Shaping a nanobody against an EthD domain-containing protein

The target is an EthD domain-containing protein from a Rhodospirillaceae bacterium.

Target sequence: MLTLVFCLRRRPELSREEFQRYWRENHGPLMKSNMQAFDARKYQQWHTMGGPDADRIMYSRGGSDDYDGVAVVWWDDLAHFVAATGTDDGRVAGREMYKDELNFIDLENSPIFMTEVGYEATGVGGTDGADGAASL

The binder is a nanobody, numbered sequentially along its chain and not by an antibody scheme.

Starting sequence: EVKLVESGGGLVQPGGSLRLSCAASGSGVHHLPIGWYRQTPGKQRDLVADISPYGWTYYGDSVKGRFTISRDNTKNTVYLQMNSLKPEDTAVYYCYGLDVDDVIYWGQGTQVTVSS

In silico complex, binder last:
Amino acid sequence: MLTLVFCLRRRPELSREEFQRYWRENHGPLMKSNMQAFDARKYQQWHTMGGPDADRIMYSRGGSDDYDGVAVVWWDDLAHFVAATGTDDGRVAGREMYKDELNFIDLENSPIFMTEVGYEATGVGGTDGADGAASL
Amino acid sequence: EVKLVESGGGLVQPGGSLRLSCAASGSGVHHLPIGWYRQTPGKQRDLVADISPYGWTYYGDSVKGRFTISRDNTKNTVYLQMNSLKPEDTAVYYCYGLDVDDVIYWGQGTQVTVSS
């Protein structure tokens, strides 16, 4: 599985709440409607949590900045991604997504990159009540 | 207002190479997809290639593997490297940009002629 990771910072005029609401309520449905055009296997939005416990974790390594969230999109592999996004439908869908991103994302400060699994470990008792899915 | 200026056209022999440039100016040009169409007399413009603001490239079927589009946002310039040129590639090449309101901006065009 190839994973596209987009680490998002909000436009400066938005609060985190405004950014995360727009992302969930406007951008999310737009991505869903374009999943077929991208031939994307999965899409998730990981919204940065607030509050004292989250803040303690966020600053625990001396880091300076957080992201307002992370978007994650899956394809089978790099060849699949290139072939699907290089179609006419994929080109049109990519333009739609980019145009909407200008509404709420500080694009110049939001890195986007390709990843693959480099290492994986599964914890004992970490399954969702069933053992088979977590072994993968 | 977006303004696009092409350069680099000319006459070349079959099998030769040319590099076209499209200099973009105006507010927000680094956020726009920019690309190339070509036109022969009496025909509609055909998509040659474009490149997204993220650097993702798209090519027309007739140029895949021969042409390469690239983007330098520090200079607001898009390049089209054209290799293995054929007589069928003879056309006026137009740079285009597409703003967020789907308004298309066209350059003036540059002539590419491939003949022996």
């Amino acid at each position: 599985m190839l994973t596209l990771v987009f680490c998002l910072r909000r436009r400066p005029e938005l609060s985190r709440e405004e950014f995360q609401r727009y992302w969930r309520e406007n951008h999310g449905p737009l991505m869903k409607s374009n999943m077929q055009a991208f031939d994307a296997r999965k899409y998730q939005q990981w919204h940065t949590m607030g509050g004292p416990d989250a803040d303690r974790i966020m600053y625990s390594r001396g880091g300076s900045d957080d992201y307002d969230g992370v978007a994650v999109v899956w394809w089978d592999d790099l060849a699949h991604f290139v072939a699907a996004t290089g179609t006419d439908d994929g080109r049109v869908a990519g333009r739609e997504m980019y145009k909407d991103e200008l509404n709420f994302i500080d694009l110049e400060n939001s890195p986007i990159f390709m990843t693959e699994v480099g290492y994986e470990a599964t914890g004992v008792g970490g399954t969702d009540g069933a053992d088979g899915a977590a072994s993968l | 207002e977006v303004k696009l200026v092409e350069s680099g056209g000319g006459l070349v022999q079959p099998g030769g190479s040319l590099r076209l440039s499209c200099a973009a100016s105006g507010s927000g040009v680094h956020h726009l997809p920019i690309g190339w169409y070509r036109q022969t007399p009496g025909k509609q413009r055909d998509l040659v290639a474009d490149i997204s603001p993220y650097g993702w490239t798209y090519y027309g079927d007739s140029v895949k593997g021969r042409f390469t589009i690239s983007r330098d946002n520090t200079k607001n310039t898009v390049y089209l490297q054209m290799n293995s040129l054929k007589p069928e590639d003879t056309a006026v090449y137009y740079c285009y940009g597409l703003d967020v309101d789907d308004v298309i901006y066209w350059g003036q065009g540059t002539q590419v002629t491939v003949s022996s």

The site on the target is largely helical, taking in F38, F81 and much of the stretch from T85 to L102, with L4, F6 and I112 contributed by strands. All structures and outcomes here are computed predictions, not laboratory measurements. Each mutant is compared with the baseline, the best design up to that point.

The first mutant changes Y to L at position 54, in CDR2. The starting design has no reliable pose, so the tyrosine has no assignable contacts. The substitution is expected to hurt. The mutant's placement is also uncertain, leaving no structural explanation.

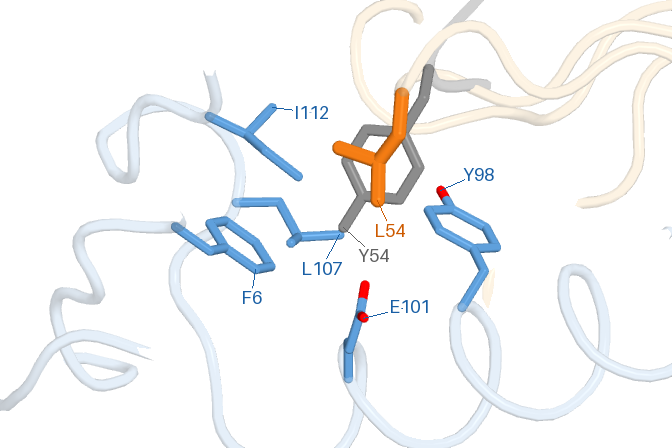
Y to L at position 54 near target F6, Y98 and I112, with the old side chain gray, the new one orange and target residues blue. Here and below, any dashes link polar atoms that lie close in one sampled model; the text counts only contacts that most of the models share.

The next pairs Y to F at position 54 with Y to L at position 96, in CDR3, again without known contacts. It ranks worse. No trustworthy pose emerges, and the two effects cannot be separated.

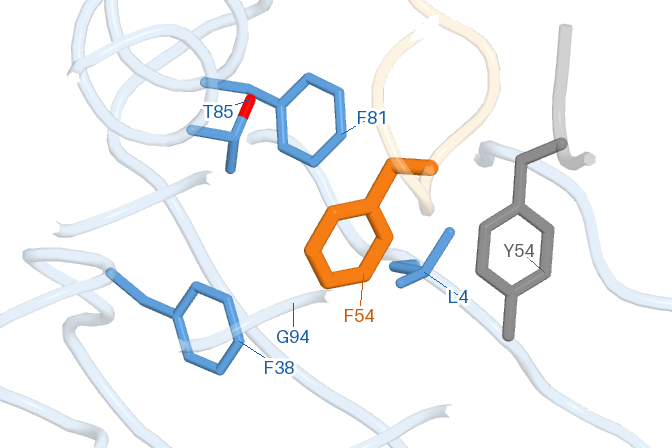
Y to F at position 54 near target F38, F81 and T85, with the old binder overlaid on the new pose.

Changing Y to D at position 58 replaces another CDR2 tyrosine whose partners are undefined. This is predicted to be deleterious. The binder's position stays unresolved, so the reason is unclear.

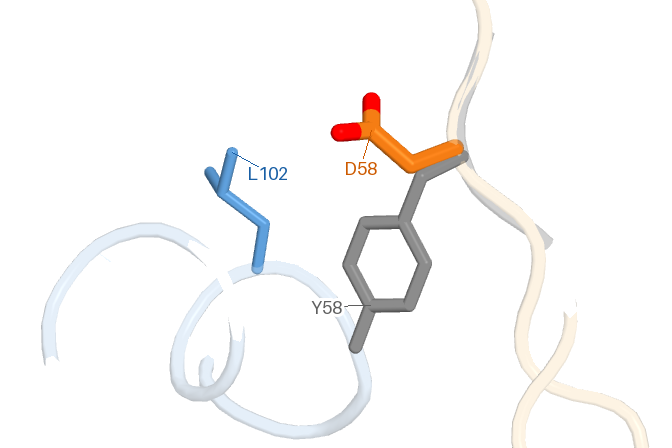
Y to D at position 58 near target L102, with the old binder overlaid on the new pose.

In CDR1, P to D at position 33 replaces a proline that likewise has no established contacts. The mutant is expected to be a much stronger binder. It adopts a defined pose in which D33 forms a salt bridge with target R95. The charge pair plausibly anchors the loop, though removing proline may also free the backbone. This becomes the baseline.

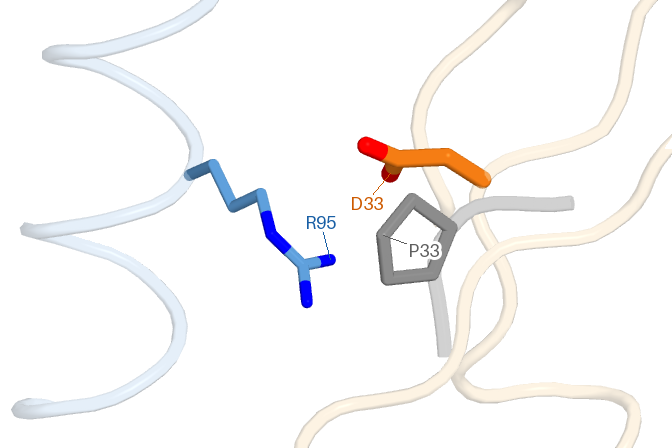
P to D at position 33, with target R95.

Y to S at position 58 is then combined with Y to W at position 96. Binder Y58 lies against target T87, D88 and R91 and hydrogen-bonds to D88, while binder Y96 hydrogen-bonds to R91. The pair is predicted to be very harmful. The defined pose disappears. Serine probably cannot cover the same surface and tryptophan lacks the hydroxyl, but either could be responsible.

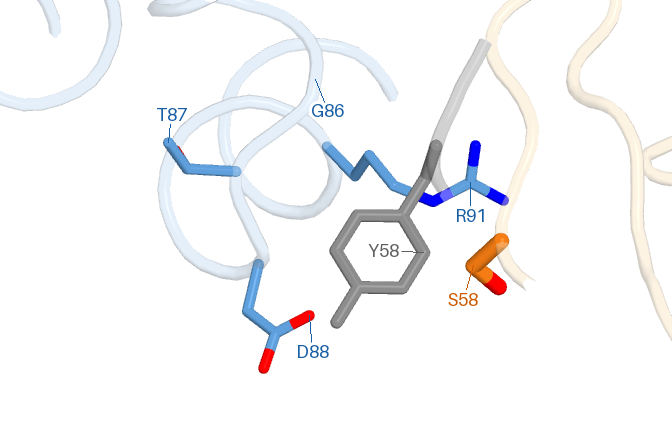
Y to S at position 58, with target G86, T87, D88 and R91.

T to L at position 57 alters a CDR2 residue that only grazes target T85 and G86. It is expected to help. Leucine makes equally marginal contact, and binder Y58 loses its hydrogen bond to target D88, so the contacts do not explain the gain. L57 is carried forward.

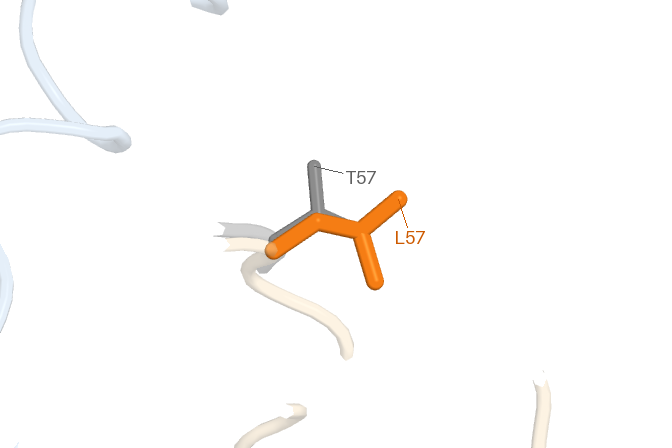
T to L at position 57, with no target residue close enough to draw.

Three substitutions follow together: D to S at position 33, Y to H at position 54 and Y to K at position 96. D33 pairs with target R95, Y54 rests on target G94, R95 and Y98 while hydrogen-bonding to the backbone of the first two, and Y96 brushes target R91. The mutant ranks far worse. S33 and K96 make no lasting contact, and H54 keeps only the packing on G94 and Y98. New contacts from binder D50 and V100 do not compensate. Losing the salt bridge and backbone bonds is a likely cause, though no substitution is isolated.

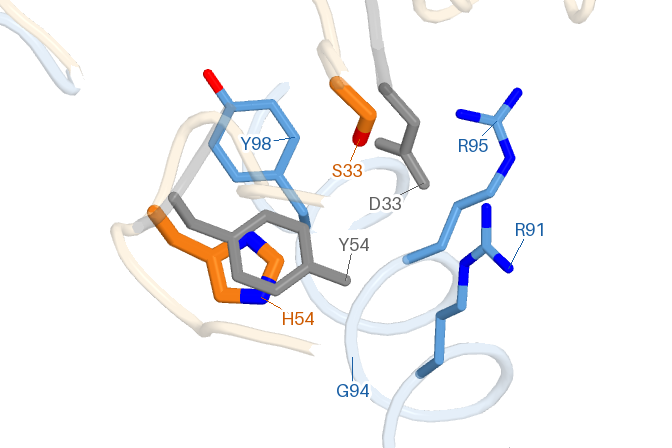
Y to H at position 54 and D to S at position 33, with target R91, G94, R95 and Y98.

V to L at position 100 concerns a CDR3 residue that contacts target K99 and L102 and hydrogen-bonds to K99 through its backbone. The change is predicted to be beneficial. Leucine keeps that bond and packs against target Y98 and L102, suggesting that its extra length reaches this nonpolar patch better. It joins the baseline.

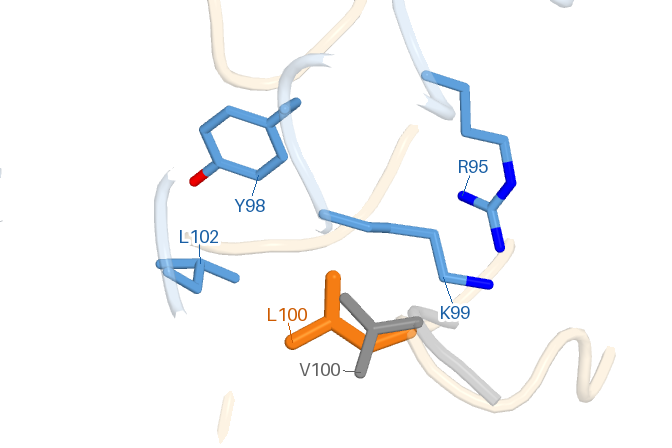
V to L at position 100, with target R95, Y98, K99 and L102.

Y to F at position 58 removes the hydroxyl from a ring that sits on target T87 and R91 and, in this baseline, again hydrogen-bonds to D88. The substitution is predicted to be neutral. Phenylalanine covers target G86, T87, D88 and R91 without the bond, so the ring seems to matter more than its hydroxyl. The baseline keeps tyrosine.

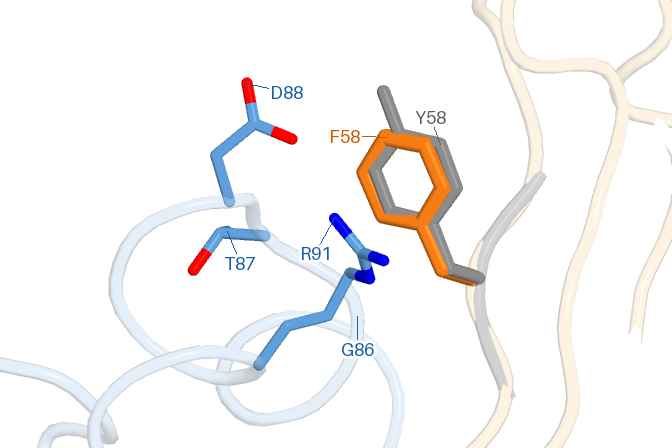
Y to F at position 58, with target G86, T87, D88 and R91.

P to I at position 53 replaces a CDR2 proline resting on target Y98. A much weaker binder is expected. Isoleucine touches both R95 and Y98, but the pose shifts: binder Y54 loses its hold on target R95, and binder W56 trades target F38 for M114. The compact, rigid proline probably helps position these aromatic neighbors.

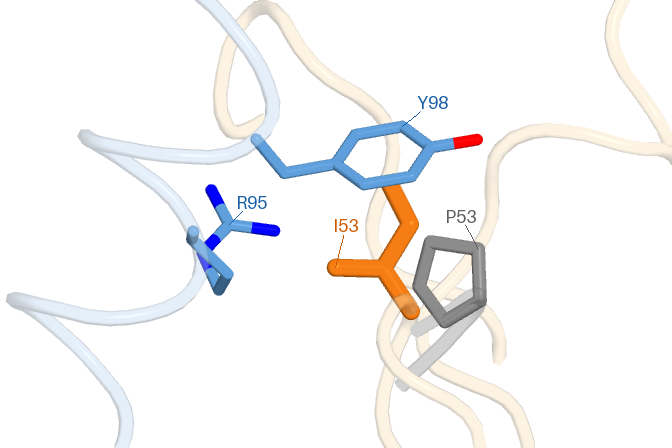
P to I at position 53, with target R95 and Y98.

H to I at position 31 changes a CDR1 residue that hydrogen-bonds to target Y98 and leans on L102. This is expected to hurt greatly. Isoleucine finds no stable partner and the binder moves. Its residues 32, 33 and 53 gain packing, but Y54 and W56 lose their contacts with target R95 and F38, respectively. The histidine's hydrogen bond, which isoleucine cannot make, may help fix the orientation.

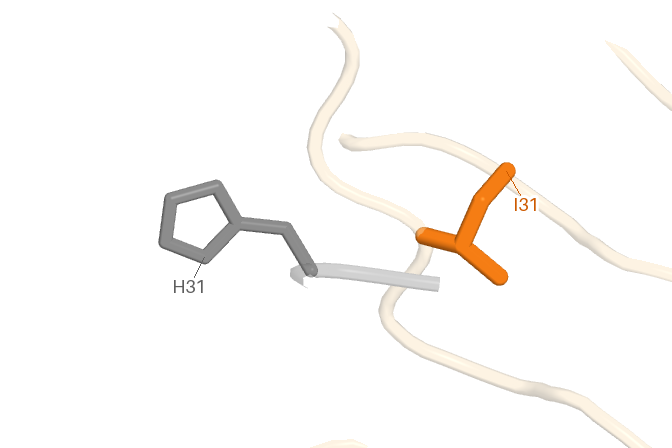
H to I at position 31, with the old binder overlaid on the new pose and no target residue near enough to draw.

Another mutant combines D to E at position 50, S to N at position 52 and L to V at position 100. D50 forms a salt bridge with target R91, S52 has no persistent contact, and L100 packs on target Y98 and L102 with a backbone bond to K99. The combination ranks better. E50 keeps the bridge and also packs against R91, as does binder L47. N52 stays out of contact, and V100 keeps the packing but not the bond. Binder H31 gains packing on target Y98, and Y54 leaves R95 to bond with the Y98 backbone. Glutamate's longer reach may be useful, but the credit cannot be divided. All three are retained, undoing the earlier leucine at 100.

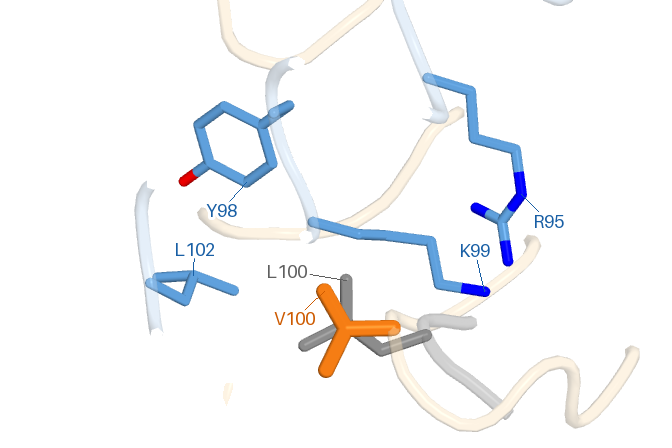
L to V at position 100, with target R95, Y98, K99 and L102.

E to F at position 50, Y to G at position 54 and Y to Q at position 58 are then made together. E50 engages target R91; Y54 contacts target Y98, E101 and I112, hydrogen-bonding to the first two; and Y58 spans target G86, T87, D88 and R91. The set is predicted to be strongly deleterious. No reliable pose remains, presumably because a charge pair and two aromatic contacts vanish at once.

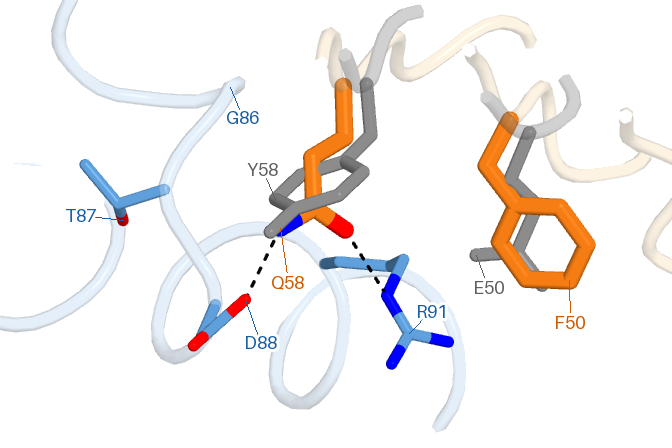
Y to Q at position 58 and E to F at position 50, with target G86, T87, D88 and R91.

H to R at position 30 accompanies W to F at position 56. H30 scarcely reaches target Y98, whereas W56 packs against target F38, F81, T85 and G94. Together they are predicted to be helpful. R30 remains peripheral, F56 contacts target L4, F81 and T85, and binder Y54 gains target F6 and M97. The smaller ring may let CDR2 settle further into this hydrophobic surface, although arginine could also contribute. Both enter the baseline.

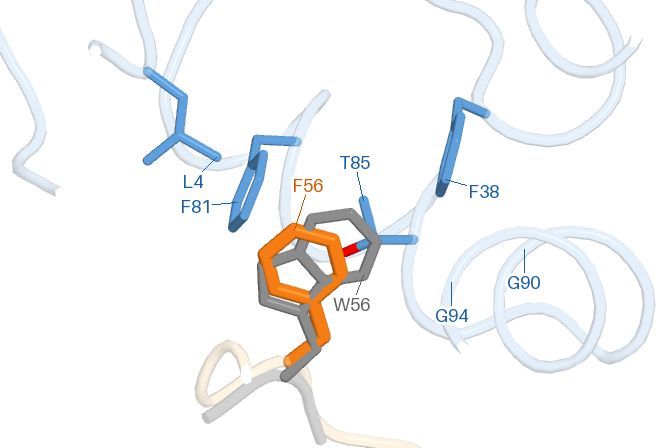
W to F at position 56, with target L4, F38, F81, T85, G90 and G94.

A further mutant carries E to W at position 50, F to Y at position 56 and L to P at position 57. The old residues respectively pair with target R91, pack on L4, F81 and T85, and skim T85 and G86. It is expected to be a far weaker binder. The pose becomes uncertain. The missing charge, an added hydroxyl or a proline-constrained backbone could each be to blame.

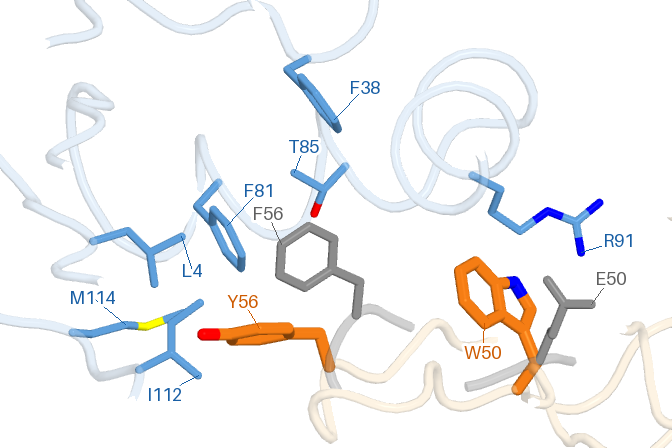
F to Y at position 56 and E to W at position 50, with target L4, F38, F81, T85 and R91.

F to Y at position 56 is also paired with L to M at position 57, starting from the same contacts: F56 on target L4, F81 and T85, and L57 lightly on T85 and G86. This mutant ranks much worse. Y56 loses L4, M57 only brushes target V82, T85 and G86, and binder L47 and Y54 lose target R91 and M97, respectively. A hydroxyl may fit poorly in these nonpolar surroundings, but tyrosine is never tested here alone.

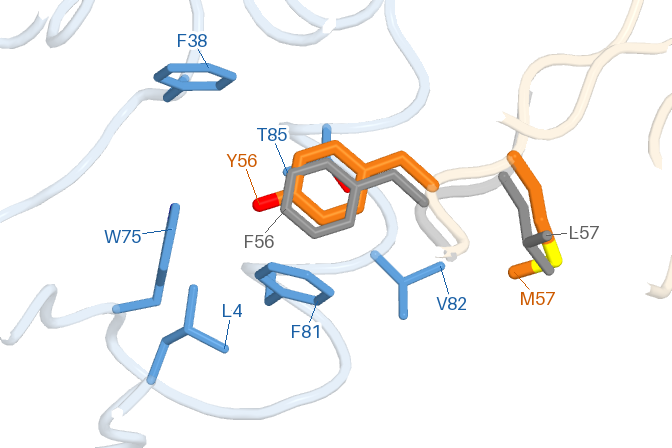
F to Y at position 56 and L to M at position 57, with target L4, F38, F81, V82 and T85.

The best design overall therefore differs from the start by R30, D33, E50, N52, F56 and L57. It ranks far better than the start, and its interface is predicted with confidence.

Final sequence: EVKLVESGGGLVQPGGSLRLSCAASGSGVRHLDIGWYRQTPGKQRDLVAEINPYGFLYYGDSVKGRFTISRDNTKNTVYLQMNSLKPEDTAVYYCYGLDVDDVIYWGQGTQVTVSS

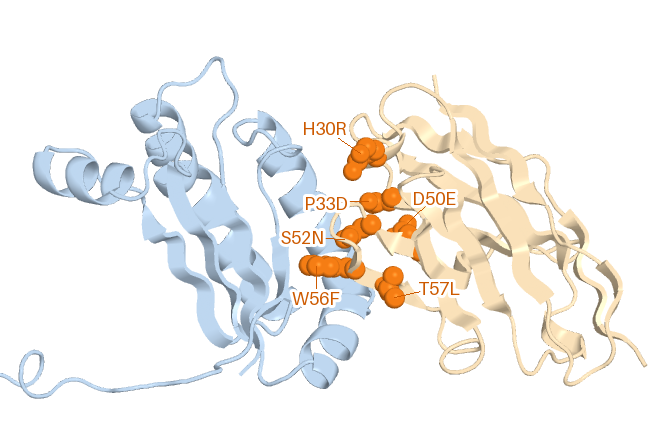
The final complex, with the target pale blue, the binder pale orange and side chains that differ from the start as orange spheres.

Against this target, the predictions favor acidic side chains facing the basic residues of the helical site. Binder D33 pairs with target R95, the best-supported gain, while binder E50 pairs with R91 and binder D102 with R95 and K99. They also favor aromatic rings in CDR2: tyrosine at 54, reaching target F6, M97, Y98, E101 and I112; phenylalanine at 56, against L4, F81 and T85; and tyrosine or phenylalanine at 58, over T87, D88 and R91. Around target Y98, the preferred binder residues are a hydrogen-bonding histidine at 31, proline at 53 and an aliphatic side chain at 100. Leucine at 57 is favored for reasons the contacts leave open. The predictions argue against isoleucine at 31 or 53 and against leucine at 54 or aspartate at 58. On the less direct evidence of combined substitutions, they also discourage removing the acids at 33 and 50 or adding a hydroxyl at 56.